Shaping a nanobody against a peptidase

The target was a peptidase, possibly a single domain of it: MIKSFGHRALKRLYEQDDGSRLPQDMVPRIAAILAALDSAGSPQDLDRPSLRLHPLKGKRQGKWAVTVRANWRITFSMSDGNAFDVDFEDYH

The starting binder was a 126-residue nanobody: EVQLLESGGGLVQAGDSLRLSCAASGRTVLINAMGWFRQAPGKEREFVAAIRYLDDSTYYADSVKGRFTISRDNAKNTVYLQMNSLKPEDTAIYYCAAARKLRRDGYYYEEEYNYWGQGTQVTVSS

The two are predicted to dock like this:
Amino acid sequence: MIKSFGHRALKRLYEQDDGSRLPQDMVPRIAAILAALDSAGSPQDLDRPSLRLHPLKGKRQGKWAVTVRANWRITFSMSDGNAFDVDFEDYH
Amino acid sequence: EVQLLESGGGLVQAGDSLRLSCAASGRTVLINAMGWFRQAPGKEREFVAAIRYLDDSTYYADSVKGRFTISRDNAKNTVYLQMNSLKPEDTAIYYCAAARKLRRDGYYYEEEYNYWGQGTQVTVSS
């Protein structure tokens, strides 16, 4: 399950099936990533080449990132099969 | 709540092609995979094909590999099954199914799928 979000528009999509506050061309891929996080047992369940799953370092150690497209990514942490602090960011 | 609606079934001759569609509506955001299953008269329902939404990877039963292609339209929550070189053995009711939670190798188990369409009949005569 996803237990918490750092981004209101992701929460809105996950809880209400309403992607109107996200870039529309990215909504299908964002939804697929949220669905995968909801069912994932570990970050490795998102380890697909196109997602470029990788751990974050430094002050964000313990978090993971996957690529939505270009410079946009979803970041999250996982514990006991739950995802936390799911966020959507542009990392230019 | 997700609703699935199949279309495209019918009566065709052996060797013909047919394309099934499955439109998903309702709360579709948490769907991880879509699949097709079929049930011939007097037989158990069996796996045909599946597609995972995360990376569009596809899976097929051995009996349909090379003849059937599963695909989807990301913008419309619609999944297709292109069925080529149809045989009388392909005669069945074809069911669309959707999974919210799908184990890594669980795509061919019907109990992994949470939502089911009503089915569409495909009949292949010789």

The site was mostly helical, taking in the target's Leu13 to Glu15, a stretch from Pro28 to Ser39, and residues from Gln44 to Leu51, with Asp17, Asp47 and Arg48 in loops. The binder's CDR1 lay against the target's Tyr14, Asp17 and Ala35, CDR2 reached Ile33, Ala36, Arg48 and Leu51, and CDR3 touched Ser39. Numbering is sequential along each chain, with no antibody scheme. Every structure and binding outcome here was computed, not measured. Each step modified the incumbent, the best design so far.

The first step, N32Y with D55G, brought a large predicted decline from the starting design. In CDR1, Asn32 had hydrogen-bonded to the target's Ser39 and the backbone of Ala35 and Ala36, while Asp55 in CDR2 had formed a salt bridge with the target's Arg48. The variant could not be placed reliably, and either loss might have been responsible.

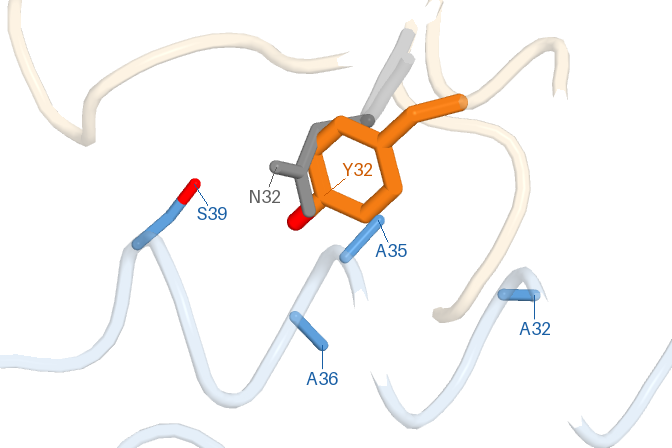
N32Y near the target's Ala32, Ala35, Ala36 and Ser39, with the old side chain gray, the new one orange and target residues blue. In every panel, a dashed line is a polar contact in that particular model; some don't hold up in repeat predictions, and the text doesn't count them.

Relative to the starting design, R27Y with N32F weakened the predicted association. Arg27 in CDR1 had hydrogen-bonded to the backbone of the target's Tyr14, whereas tyrosine only grazed Asp17. Phe32 still rested on the target's Ala35 and Ala36, but its ring could not replace the amide's hydrogen bonds. Both replacements gave up polar contacts, which probably explained the decline.

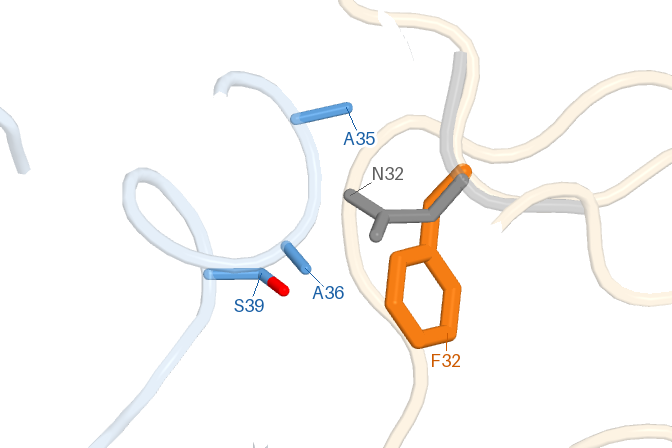
N32F beside the target's Ala35, Ala36 and Ser39.

With S57T in CDR2 and R103F in CDR3, the binder was expected to outbind the starting design by a wide margin. Neither position held a steady contact before or after. Instead, the binder's Leu102 gained packing against the target's Ala36 and Asp45 and a backbone hydrogen bond to Ser39, which lost its bond to Asn32 and its packing with Lys101. CDR3 seemed to have reseated, though neither replacement could be credited alone. This became the incumbent.

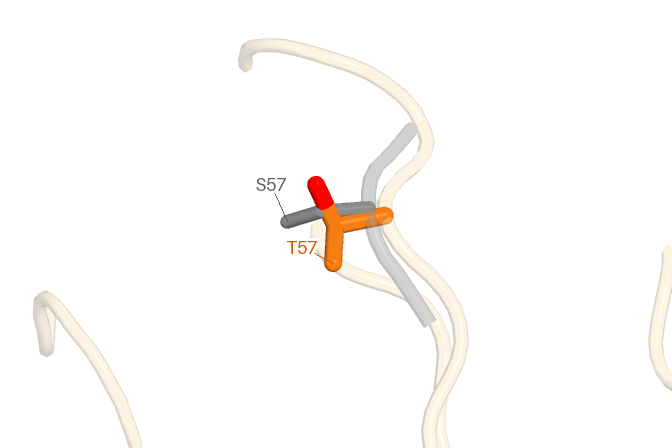
S57T, with no target residue near enough to draw.

For R100N with K101R, both in CDR3, the prediction showed essentially no departure from the incumbent, which stayed. Arg100 had formed a salt bridge with the target's Asp38, and asparagine merely brushed Ser39, as did either side chain at binder position 101. The bridge therefore looked dispensable, unless Arg101 compensated in some way the contacts did not reveal.

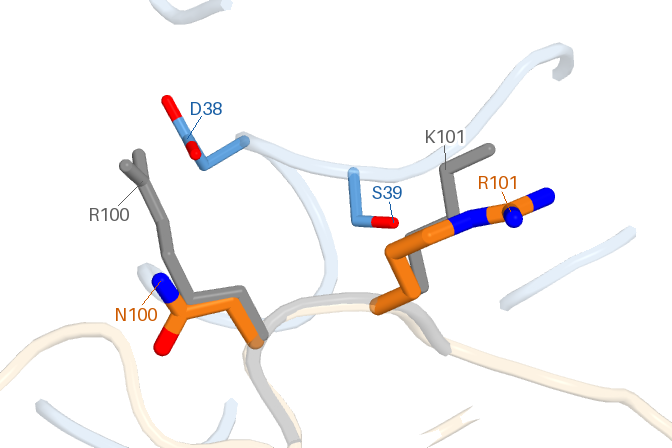
R100N and K101R with the target's Asp38 and Ser39.

Y53F with K101E greatly weakened the modelled association. Tyr53 in CDR2 had only skimmed the target's Ala32, and Lys101 its Ser39, yet no dependable pose emerged. Such light contacts did not explain the result. A new negative charge might have been unwelcome near the target's Asp38 and Asp45, or the tyrosine hydroxyl might have mattered.

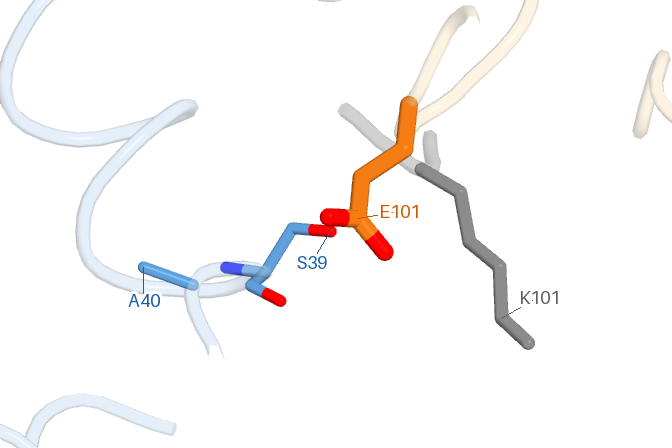
K101E laid onto the earlier design's pose, beside the target's Ser39 and Ala40.

Carrying N32Q and L102S, the binder was predicted to fall far short of the incumbent, and its placement was uncertain. Glutamine kept the amide of Asn32 but lengthened its reach, perhaps too much for the backbone of the target's Ala35 and Ala36. Serine removed most of the hydrocarbon that Leu102 had laid against the target's Ala36 and Asp45.

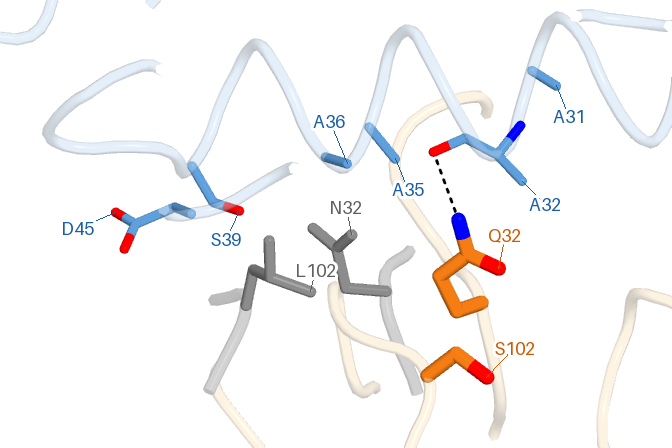
N32Q and L102S among the target's Ala31, Ala32, Ala35, Ala36, Ser39 and Asp45.

The next step, L30F with L102W, produced a steep drop in predicted affinity and no trustworthy pose. Leu30 in CDR1 had nestled against the target's Tyr14 and Asp38, and Leu102 against Ala36 and Asp45. Both replacements stayed hydrophobic but added bulk. With serine and tryptophan each appearing in a losing pair, binder position 102 may have needed something close to leucine's size.

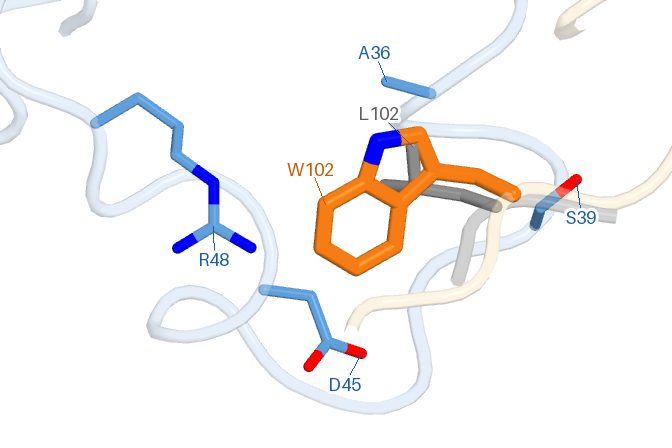
L102W with the target's Ala36, Ser39, Asp45 and Arg48.

Against the incumbent, G26L with Y53M sharply weakened the computed association. Gly26 in CDR1 had lightly touched the target's Asp17, and leucine made no lasting contact. Met53 skimmed the target's Ala32 just as tyrosine had. Elsewhere, the binder's Val29 lost the target's Leu13, and framework Asn74 lost Pro28. Glycine allows backbone angles that leucine resists, so CDR1 may have shifted.

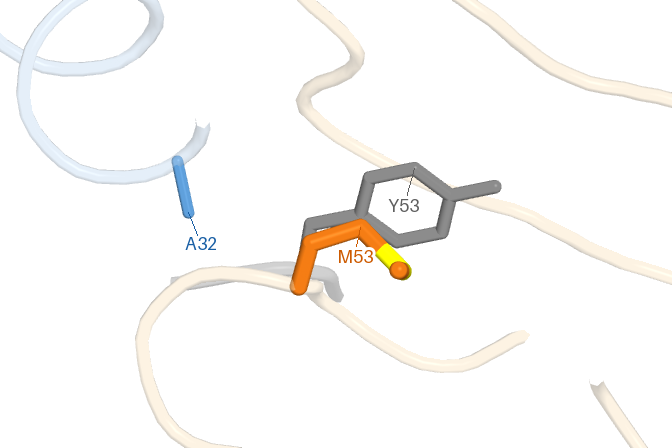
Y53M next to the target's Ala32.

With G26N and L30P, the binder was expected to underperform the incumbent badly, and it found no convincing pose. The pair again removed the flexible glycine near the target's Asp17, and traded the leucine covering its Tyr14 and Asp38 for a short ring that restricts the backbone. Either could have distorted CDR1.

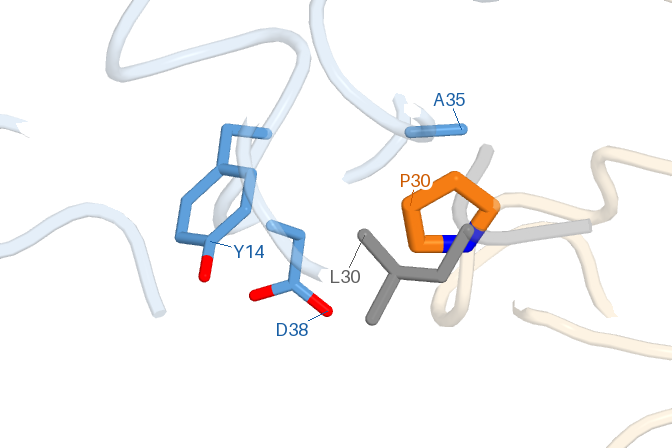
L30P laid onto the earlier design's pose, with the target's Tyr14, Ala35 and Asp38.

L30K with L54F gave another large predicted decline, with no reliable placement. Lysine put a charge where Leu30 had packed against the target's Tyr14, and any attraction to Asp38 did not rescue the pair. Leu54 in CDR2 had fitted among the target's Ile33, Ala36 and Leu51, a hydrophobic patch that may have been too tight for a ring.

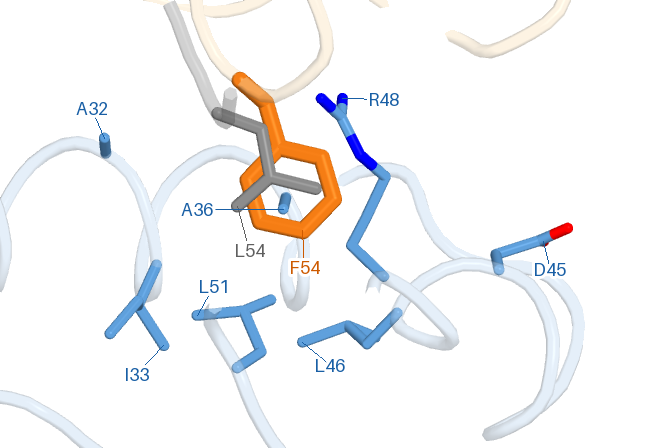
L54F amid the target's Ala32, Ile33, Ala36, Asp45, Leu46, Arg48 and Leu51.

Relative to the incumbent, M34V in CDR1 with E111S in CDR3 strengthened the predicted association, and both were carried forward. Neither position engaged the target steadily in either form, but the binder's Thr28 gained a further hydrogen bond to the target's Asp17. The effect was presumably indirect, perhaps a small change in how the loops were supported.

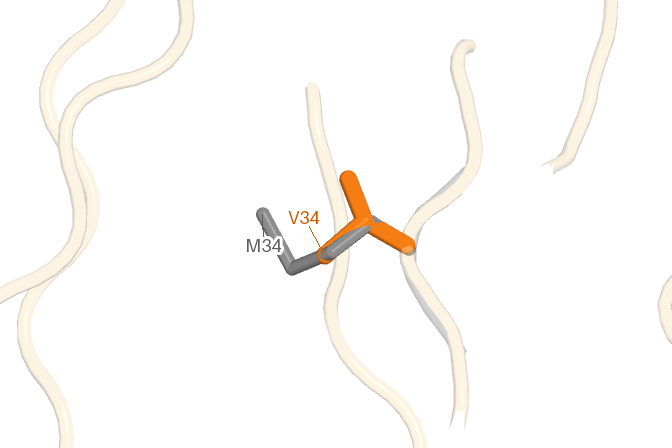
M34V, with no target residue within drawing range.

With R52A and K101T added, the binder was predicted to outbind that new incumbent, and it took over. Arg52 in CDR2 had sat close to the target's Arg48, positive against positive, while alanine made no steady contact. Thr101 brushed the target's Ser39 much as lysine had. Relief of repulsion was the likeliest explanation, although the two replacements were not separated.

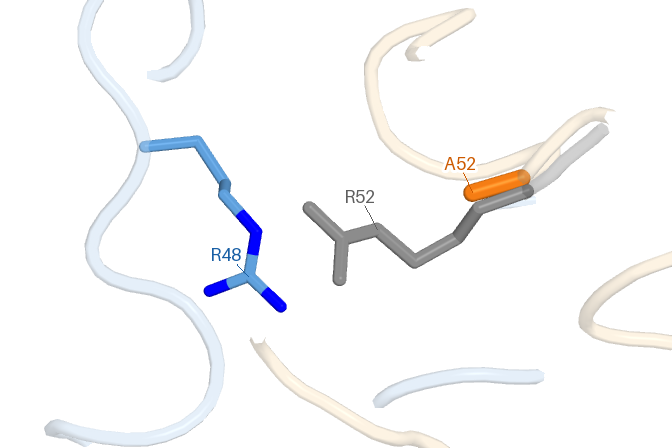
R52A beside the target's Arg48.

For N32I with R104H, predicted affinity fell far below the incumbent's. Ile32 kept the packing on the target's Ala35 but lost the hydrogen bonds to the helix backbone. Arg104 in CDR3 had bonded to the backbone of the target's Gln44 and Asp47, despite lying near Arg48; the shorter histidine bonded to and rested on Asp45 instead. The binder's Leu102 also came off the target's Ala36. The new contacts apparently did not repay these losses.

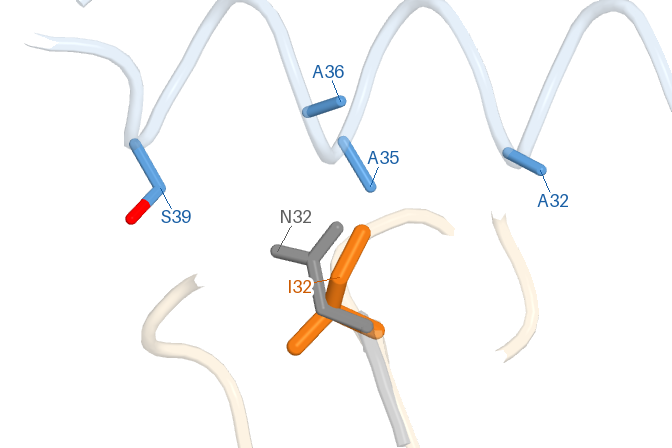
N32I with the target's Ala32, Ala35, Ala36 and Ser39.

L54Y with D55W severely weakened the modelled association and left the pose unresolved. Tyrosine had to fit where Leu54 met the target's Ile33, Ala36, Arg48 and Leu51, and tryptophan removed the charge that had paired with Arg48. Crowding and the lost salt bridge were both plausible causes.

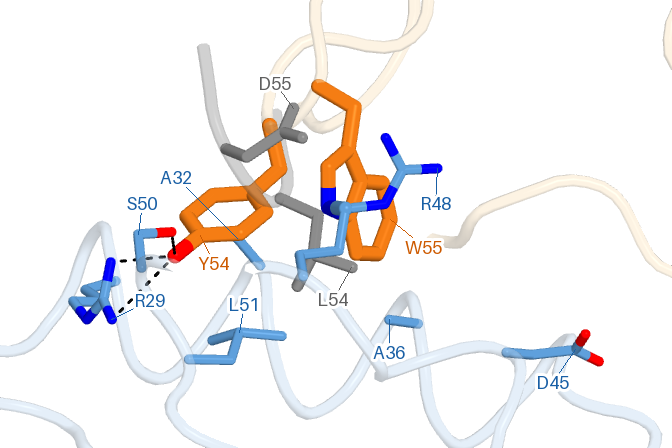
L54Y and D55W with the target's Arg29, Ala32, Ala36, Asp45, Arg48, Ser50 and Leu51.

With V29Y and N32Y, the binder was expected to trail the incumbent by a long way, again without a credible pose. Val29 in CDR1 had been tucked among the target's Leu13, Tyr14, Asp17 and Ala31, and Asn32 had been bonded to the backbone of Ala35 and Ala36. Both snug positions probably had trouble accommodating a ring.

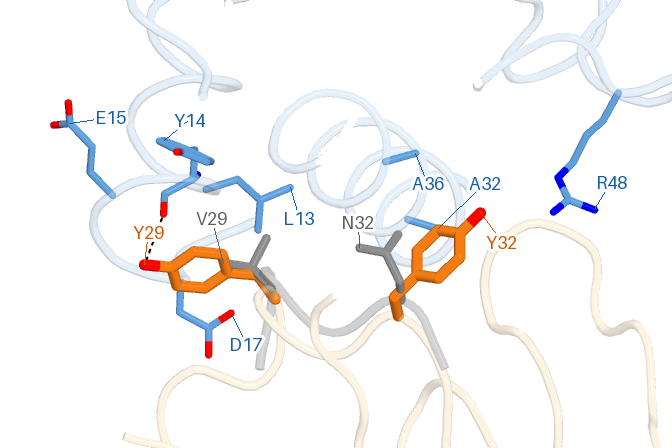
V29Y and N32Y with the target's Leu13, Tyr14, Glu15, Asp17, Ala32, Ala36 and Arg48.

V29F with Y53I brought a large predicted decline from the incumbent. Phe29 kept the target's Tyr14 and Asp17 but lost Leu13 and Ala31, while Ile53, like tyrosine, hardly met Ala32. The binder's Arg27 lost its hydrogen bond to the target's Tyr14, and Thr28 its backbone bond to Asp17, suggesting that the ring had levered CDR1 away. In CDR3, Leu102 gained the target's Ala40, and Arg104 packed on Asp45 and cleared Arg48, without making up the difference.

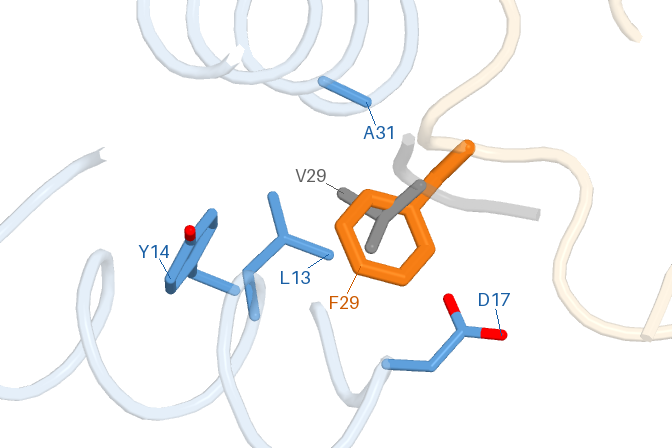
V29F with the target's Leu13, Tyr14, Asp17 and Ala31.

The best design overall carried M34V, R52A, S57T, K101T, R103F and E111S, and was predicted to bind far better than the start, with a confidently modelled interface: EVQLLESGGGLVQAGDSLRLSCAASGRTVLINAVGWFRQAPGKEREFVAAIAYLDDTTYYADSVKGRFTISRDNAKNTVYLQMNSLKPEDTAIYYCAAARTLFRDGYYYESEYNYWGQGTQVTVSS

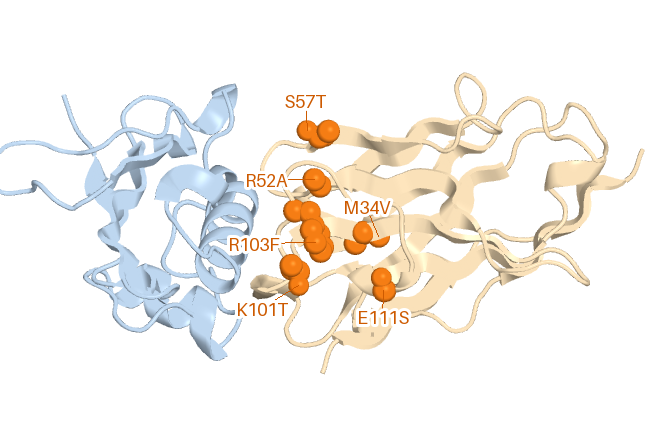
The whole final complex, target pale blue and binder pale orange, with side chains that differ from the start as orange spheres.

The predictions favored keeping the close-fitting residues and changing those around them, though replacements always came in pairs, so each preference is an inference. Compact aliphatic side chains carried the packing: the binder's Val29 by the target's Leu13 and Ala31, Leu30 on Tyr14, Leu54 against Ile33, Ala36 and Leu51, and Leu102 over Ala36 and Asp45. Polar groups secured it: the binder's Arg27 to the target's Tyr14 backbone, Thr28 to Asp17, the short amide of Asn32 to the Ala35 and Ala36 backbone, Asp55 to Arg48, and Arg104 to the Gln44 and Asp47 backbone. The final model also bonded the backbone of the binder's Phe103 to the target's Arg48, while the Arg100 salt bridge to Asp38 seemed optional.

The predictions argued against aromatic rings at binder positions 29, 30, 32, 54 and 102, and against replacing Gly26 or Tyr53, lightly as those two touched the target. Near the target's Arg48, they favored an acidic side chain at binder position 55 and a small, neutral one at 52, with positive charge tolerated where, as with Arg104, it also supplied hydrogen bonds.